# Tuning a nanobody against phosphoribosyl-AMP cyclohydrolase

The surface that this nanobody covers on phosphoribosyl-AMP cyclohydrolase comprises the end of a helix, the loop that follows it and neighboring strands. It mixes hydrophobic side chains with charged ones and exposed backbone.

Target sequence: MAEQPLEIDFDKAGGVVPVVTQDYRSGRVLMVAYMNREAFAETVKTGRACYFSRSRNRLWRKGEESGNFQTIREIRLDCDADTILLRVDQHGDGAACHEGYESCFFRLLDGGRWVTSEPRKVDPAKYGSSYGHSSKGGAS

Starting nanobody: EVQLVESGGGVVQPGGSLRLSCVASRITFSLSLMAWYRQTPGNQRDWLATIFPNGATLYADSVKGRFTVSRDNAKNTVYLQMNSLRPEDTALYYCRDSEDDYWGQGTLVTVSS

The predicted pose of the binder on its target:
């Protein structure tokens, strides 16, 4: 059977697609971000997650500064061809979240409140002055 | 970190074949994505092929149909089978482990009539 090119629908949402990143071993959803064509090409070439930051209009090589890079185990495309699932091994301190948590989804709805439901993996102050507050979020 | 050793390069005539090997020298081989690149003097390294831990593969258009990447996880080795070689395939060939920023020494392939 002839190999066919990837047919990700980047054009549907203005040149980017959402990316759900999941820990390969645990199945936990770690974060959601975006890729343009260049970010996707970088990811498959290096085997490390590279996202596109819409707010900064540039590639975001996950973990380049913090060491919390994500190596690719497999890449899946949803049924509409407009959303990517990355299944990864999370390296470094094990923190996919800039707040120092394993996952960006560390808040649980409980009793009408958003409560922190797990401990930090690492103090975000380790990553410099721009870490540790929500106004500085890196992705999209 | 993984130390990678490329081998199998040599001199071959156009239309010939070579099989390159890349051995991870650490006692454990990670279940990482592996890739092959090549470089000619004065140019950036060009991506050629990727192989995922599950065996899925991707190829650059320039080598698709002529090159085949494979892996043997029991031997911590990735291979690049190069068929129908052309003079423009002359380059220094490198493998890359997604878990390491290290480039090895590479293995030289020369395709000359």
């Amino acid at each position: 059977m002839a190999e066919q090119p990837l047919e990700i629908d980047f054009d549907k949402a203005g040149g980017v697609v959402p990316v759900v990143t999941q820990d390969y071993r645990s199945g936990r959803v770690l974060m959601v971000a975006y890729m343009n064509r260049e970010a996707f090409a970088e990811t498959v070439k290096t085997g490390r997650a590279c996202y596109f930051s819409r707010s900064r209009n540039r590639l975001w090589r996950k973990g380049e500064e913090s060491g919390n890079f994500q190596t690719i185990r497999e890449i899946r495309l949803d049924c509409d061809a407009d959303t990517i699932l990355l299944r990864v091994d999370q390296h470094g301190d094990g923190a996919a979240c800039h707040e120092g948590y394993e996952s960006c989804f560390f808040r649980l709805l409980d009793g009408g409140r958003w409560v922190t439901s797990e401990p930090r993996k690492v103090d975000p102050a380790k990553y410099g002055s721009s870490y540790g507050h929500s106004s500085k979020g890196g992705a999209s | 970190e993984v130390q990678l050793v490329e081998s199998g390069g040599g001199v071959v005539q156009p239309g010939g074949s070579l099989r390159l090997s890349c051995v991870a020298s650490r006692i454990t081989f990670s279940l990482s994505l592996m890739a092959w690149y090549r470089q000619t003097p004065g140019n950036q390294r060009d991506w050629l092929a990727t192989i995922f831990p599950n065996g899925a593969t991707l190829y650059a258009d320039s080598v698709k149909g002529r090159f085949t990447v494979s892996r043997d996880n029991a031997k911590n080795t990735v291979y690049l089978q190069m068929n129908s070689l052309r003079p423009e395939d002359t380059a220094l060939y490198y493998c890359r482990d997604s878990e390491d920023d290290y480039w090895g020494q590479g293995t030289l392939v020369t395709v000359s009539s």

All structures and binding outcomes here come from computation, not from measurement. Residues are numbered sequentially along each chain, not by an antibody scheme.

At the outset, the binder's CDR1 and CDR2 lie against the target strand around I72, its framework meets the helix at target K45, and CDR3 reaches the loop at target R48. Each step mutates the baseline, meaning the best design so far, and is judged against it.

## Step 1. E99->S/D101->E

In the prediction, E99->S/D101->E appears to compromise binding severely. Binder E99 rests against target T71 and H91, while binder D101 forms a salt bridge with target R48. Both replacements only graze R48. Serine probably lacks the reach of glutamate, and the longer acid at 101 keeps the charge without keeping the bridge. Either loss could matter, and neither mutation is kept.

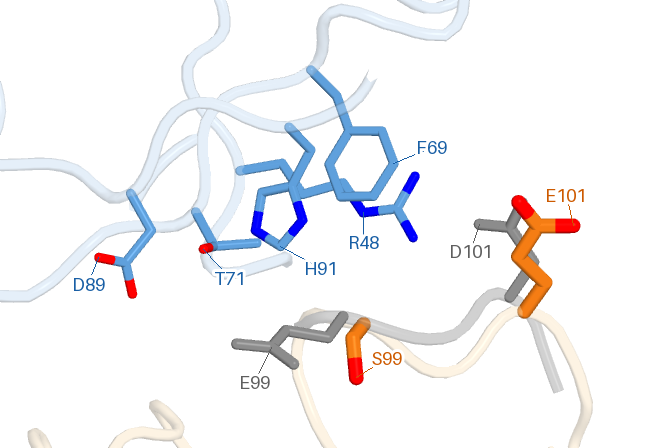
E99->S/D101->E near target R48, T71, D89 and H91, with old side chains gray, new ones orange and target residues blue. The close-ups each come from a single predicted structure, whose polar contacts are dashed; the description keeps to bonds found in a majority of the models.

## Step 2. F52->Y/S98->G

With F52->Y/S98->G, the binder's predicted hold on the target is much looser. Binder F52 lies across target I72, E74 and I75. Binder S98 sits against target G47 and T71 and makes a backbone hydrogen bond to R48. The variant cannot be placed reliably, so its contacts are unknown. An added hydroxyl or a more flexible CDR3 could be responsible. The baseline stands.

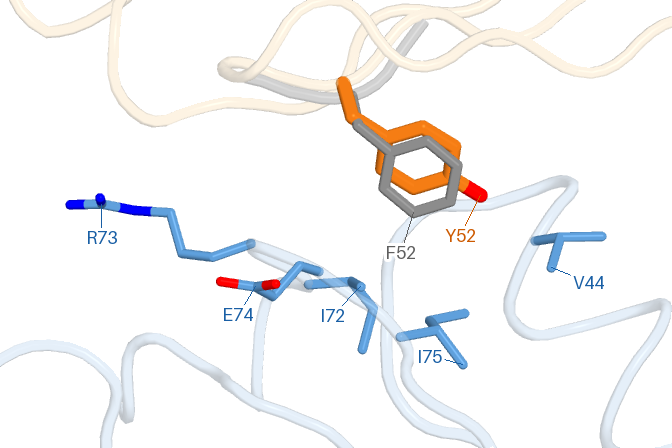
F52->Y, laid onto the baseline pose, beside target I72, E74 and I75.

## Step 3. F52->W

The computed effect of F52->W is strongly unfavorable for binding. Tryptophan preserves aromatic character, yet no dependable binding arrangement emerges. Because this mutation comes alone, it shows that position 52 is sensitive. The space along target I72, E74 and I75 may suit a phenyl ring better than a broader indole. F52 stays.

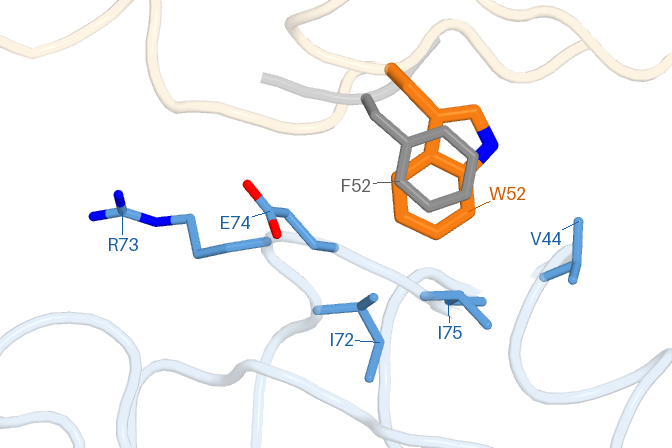
F52->W beside target V44 and the strand from I72 to I75.

## Step 4. S98->W

As modelled, S98->W appears to weaken binding greatly. The binder's small serine lies close to target G47, where the absence of a side chain permits a near approach to the backbone. Tryptophan plausibly crowds this spot, although the variant's placement is too uncertain to confirm a clash. The mutation is dropped.

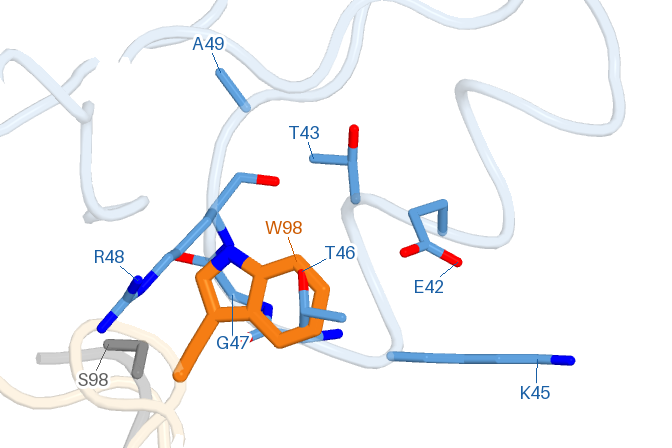
S98->W, superimposed on the baseline pose, near target T46, G47 and R48.

## Step 5. L33->F/F52->I

After L33->F/F52->I, the expected hold is looser. Binder F33 keeps leucine's contacts with target G47 and I72 and also reaches V44, but I52 has no lasting contact with the target.

The effects spread. Binder T50 shifts its hydrogen bond from the backbone of target V44 to that of K45, binder Y37 loses its bond to K45, and binder P53 leaves target R73. A new salt bridge between binder E99 and R73 apparently does not repay these losses. The baseline is unchanged.

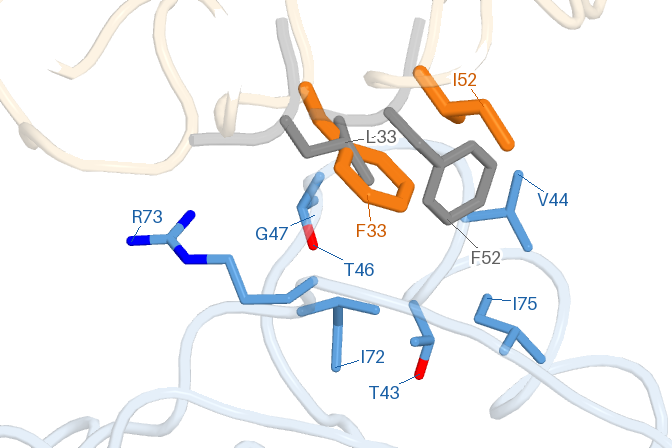
L33->F/F52->I among target V44, G47, I72, R73 and I75.

## Step 6. L58->V

The predicted effect of L58->V is roughly neutral for binding. Leucine and valine both nestle against target V44, suggesting that this hydrophobic contact tolerates a shorter side chain. With no clear gain, the baseline retains L58.

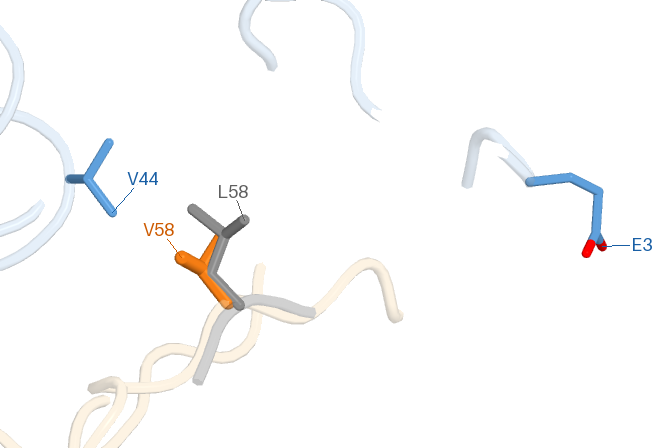
L58->V with target E3 and V44.

## Step 7. F52->V/T57->S

In the calculation, F52->V/T57->S appears to compromise binding badly. No trustworthy pose results. Binder T57 has no persistent target contact to lose, so the likelier cause is valine's inability to cover target I72, E74 and I75 as the ring does. The pair does not isolate that cause, and both mutations are discarded.

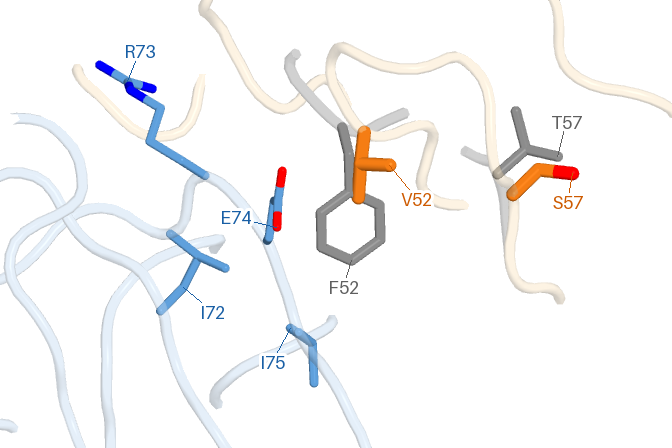
F52->V/T57->S beside target I72, R73, E74 and I75.

## Step 8. F52->P/Y59->L

With F52->P/Y59->L, the modelled hold is far looser, and the binder's position becomes uncertain. Proline removes the ring that lies on the target strand and also restricts the CDR2 backbone, either of which could disturb the fit. Binder Y59 makes no consistent target contact in the baseline. Neither mutation is carried forward.

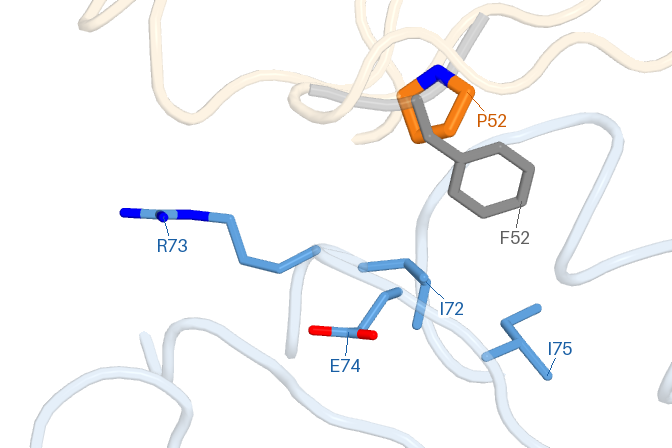
F52->P, overlaid on the baseline pose, along target I72 to I75.

## Step 9. L33->N/S98->T

The expected effect of L33->N/S98->T is highly unfavorable for binding. Asparagine puts a polar amide where binder L33 meets target G47 and I72. Threonine retains the hydroxyl of binder S98 but adds a methyl branch near the target loop. Lost hydrophobic contact and crowding are both plausible, but there is no reliable complex to inspect. The baseline remains.

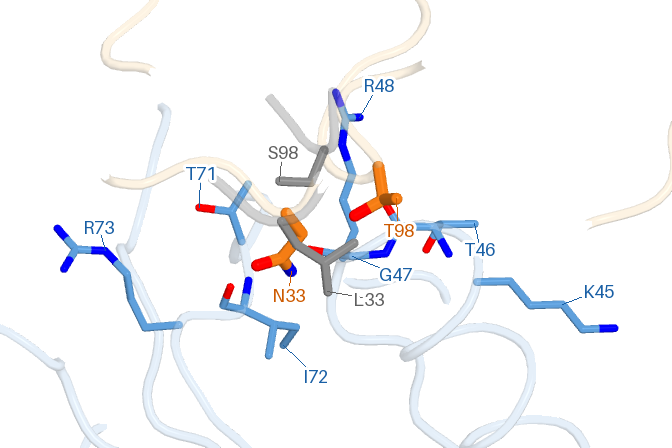
L33->N/S98->T, placed on the baseline pose, near target G47, R48, T71 and I72.

## Step 10. T50->L/E99->S

According to the model, T50->L/E99->S appears to weaken binding sharply. Binder T50 hydrogen-bonds to the backbone of target V44, which a leucine side chain cannot do. Serine again shortens the side chain that reaches target T71 and H91. The variant finds no convincing pose, so these explanations are inferences from the old contacts. Both mutations are dropped.

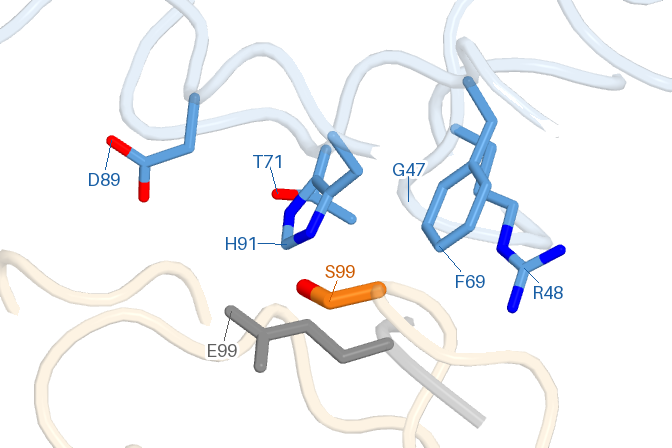
E99->S, laid onto the baseline pose, near target R48, T71, D89 and H91.

## Step 11. T50->F/E99->K

Following T50->F/E99->K, the computed hold is much looser. Binder E99 lies near the similarly charged target D89, so lysine might seem a natural partner. However, phenylalanine at 50 simultaneously replaces a small hydrogen-bonding group with a bulky ring. No well-defined complex emerges, and the charge reversal cannot be judged separately. The baseline holds.

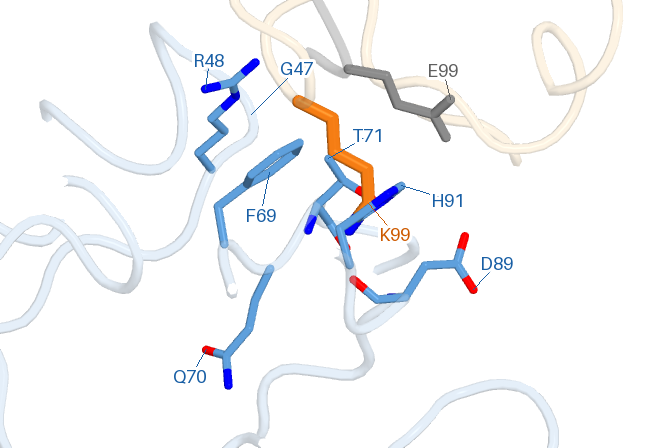
E99->K, superimposed on the baseline pose, near target T71, D89 and H91.

## Step 12. Y59->L

The modelled effect of Y59->L is about neutral for binding. Neither side chain engages the target steadily, and Y59 is retained. This result helps interpret step 8: since Y59->L alone changes little, F52->P probably accounts for that large decline.

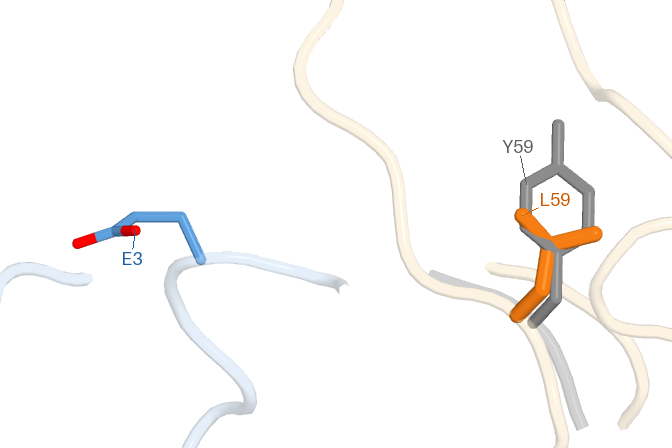
Y59->L with target E3.

## Step 13. S98->Q/D100->Q

In the prediction, S98->Q/D100->Q appears to impair binding heavily, leaving no credible placement. Binder D100 only brushes target R48, whereas binder S98 fits against G47 and T71. A longer side chain at 98 is therefore the stronger suspect, consistent with step 4, though a contribution from position 100 remains possible. Neither mutation is kept.

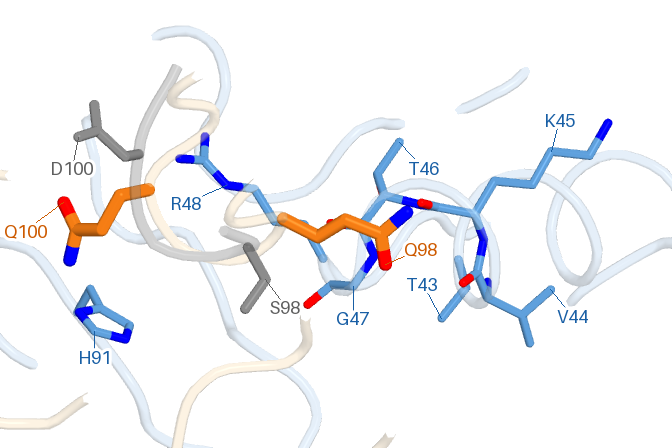
S98->Q/D100->Q, overlaid on the baseline pose, near target T46, G47, R48 and H91.

## Step 14. A35->S

With A35->S, the predicted hold is looser. Binder A35 makes only glancing contact with target K45, while serine forms a hydrogen bond to its backbone. The contacts do not explain the decline. One possibility is that stripping water from the hydroxyl costs more than the new bond returns. A35 stays.

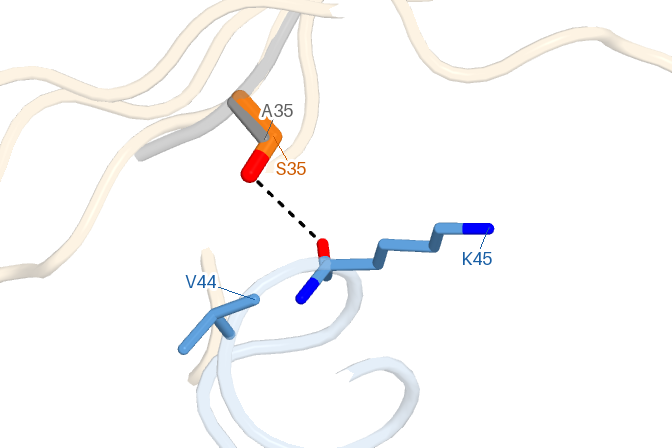
A35->S beside target V44 and K45.

## Step 15. L31->I/D100->R

The computed effect of L31->I/D100->R is favorable for binding. Binder I31 leans on target R73 as leucine does, and R100, like the aspartate, only skims target R48. The visible gain is next door, where binder E99 acquires a backbone hydrogen bond to R48. CDR3 may settle differently against the target, but neither mutation can claim the credit alone. Both enter the new baseline.

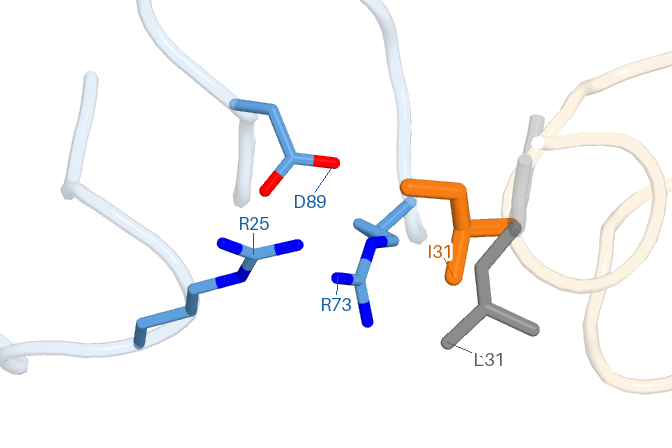
L31->I with target R25, R73 and D89.

## Step 16. I31->L/E99->R

As calculated, I31->L/E99->R appears to compromise binding severely. In the baseline, binder I31 touches target R73, while binder E99 rests on target H91 and makes its backbone bond to R48. The variant has no dependable pose. Leucine at 31 is compatible with the starting complex, so suspicion falls on arginine at 99, despite the acidic target D89 nearby. The baseline keeps I31 and E99.

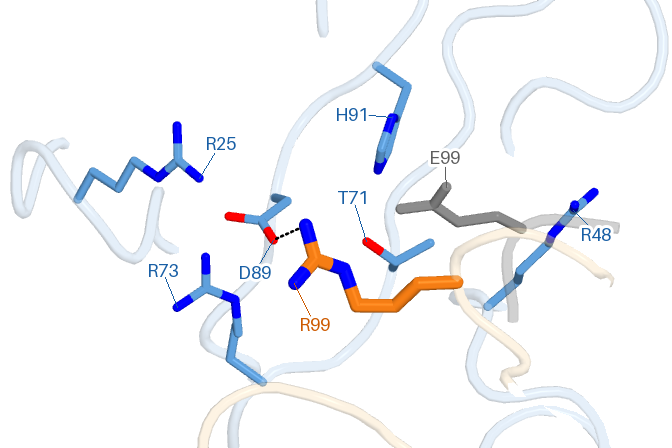
E99->R among target R48, T71, R73, D89 and H91.

## Step 17. I31->R

With I31->R, the binder's predicted hold is tighter. Arginine maintains the contact with target R73, although it brings positive charge close to both R73 and target R25. The contacts do not explain the gain. Arginines can stack, and water can screen their repulsion, but this is only a possible account. R31 joins the baseline.

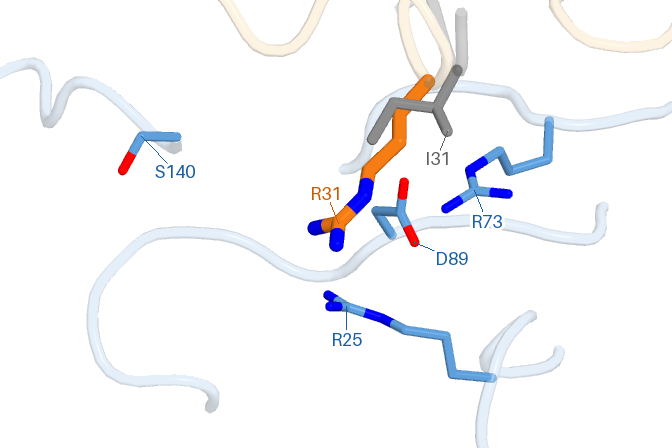
I31->R near target R25, R73 and D89.

## The resulting design

The best design overall carries L31->R/D100->R relative to the start and is predicted to bind far better. Its modelled interface carries moderate confidence.

Final nanobody: EVQLVESGGGVVQPGGSLRLSCVASRITFSRSLMAWYRQTPGNQRDWLATIFPNGATLYADSVKGRFTVSRDNAKNTVYLQMNSLRPEDTALYYCRDSERDYWGQGTLVTVSS

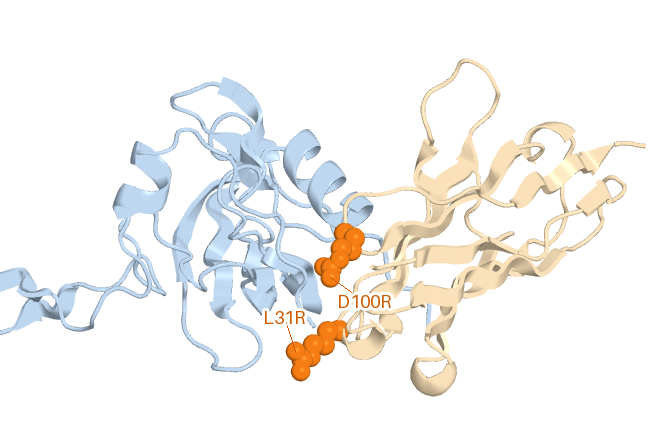
The final complex, with the target pale blue, the binder pale orange and the mutated side chains R31 and R100 as orange spheres.

## What this target wants from a binder

Along the target strand, the predictions favor phenylalanine at binder position 52, covering I72, E74 and I75, with binder P53 against R73. At binder position 31, also against R73, they prefer arginine to isoleucine despite the like charges.

At the target helix, they favor keeping the hydroxyl-bearing binder residues Y37 and T50, which bond to the backbone of K45 and V44, respectively. Binder L33, W47 and L58 supply hydrophobic contact around the helix end, with valine tolerated at 58. Y37, W47 and P53 are never varied, so their roles rest on modelled contacts alone.

Around target G47, R48 and H91, the favored CDR3 has a small serine at 98, glutamate at 99 and a salt-bridging aspartate at 101. Arginine is accommodated at 100. The evidence for binder positions 33, 50 and 99 to 101 comes only from paired mutations.

The predictions argue against replacing binder F52 or S98, placing bulky hydrophobic residues at 50, shortening or reversing the charge of residue 99, and adding a hydroxyl at 35, even though it offers a hydrogen bond.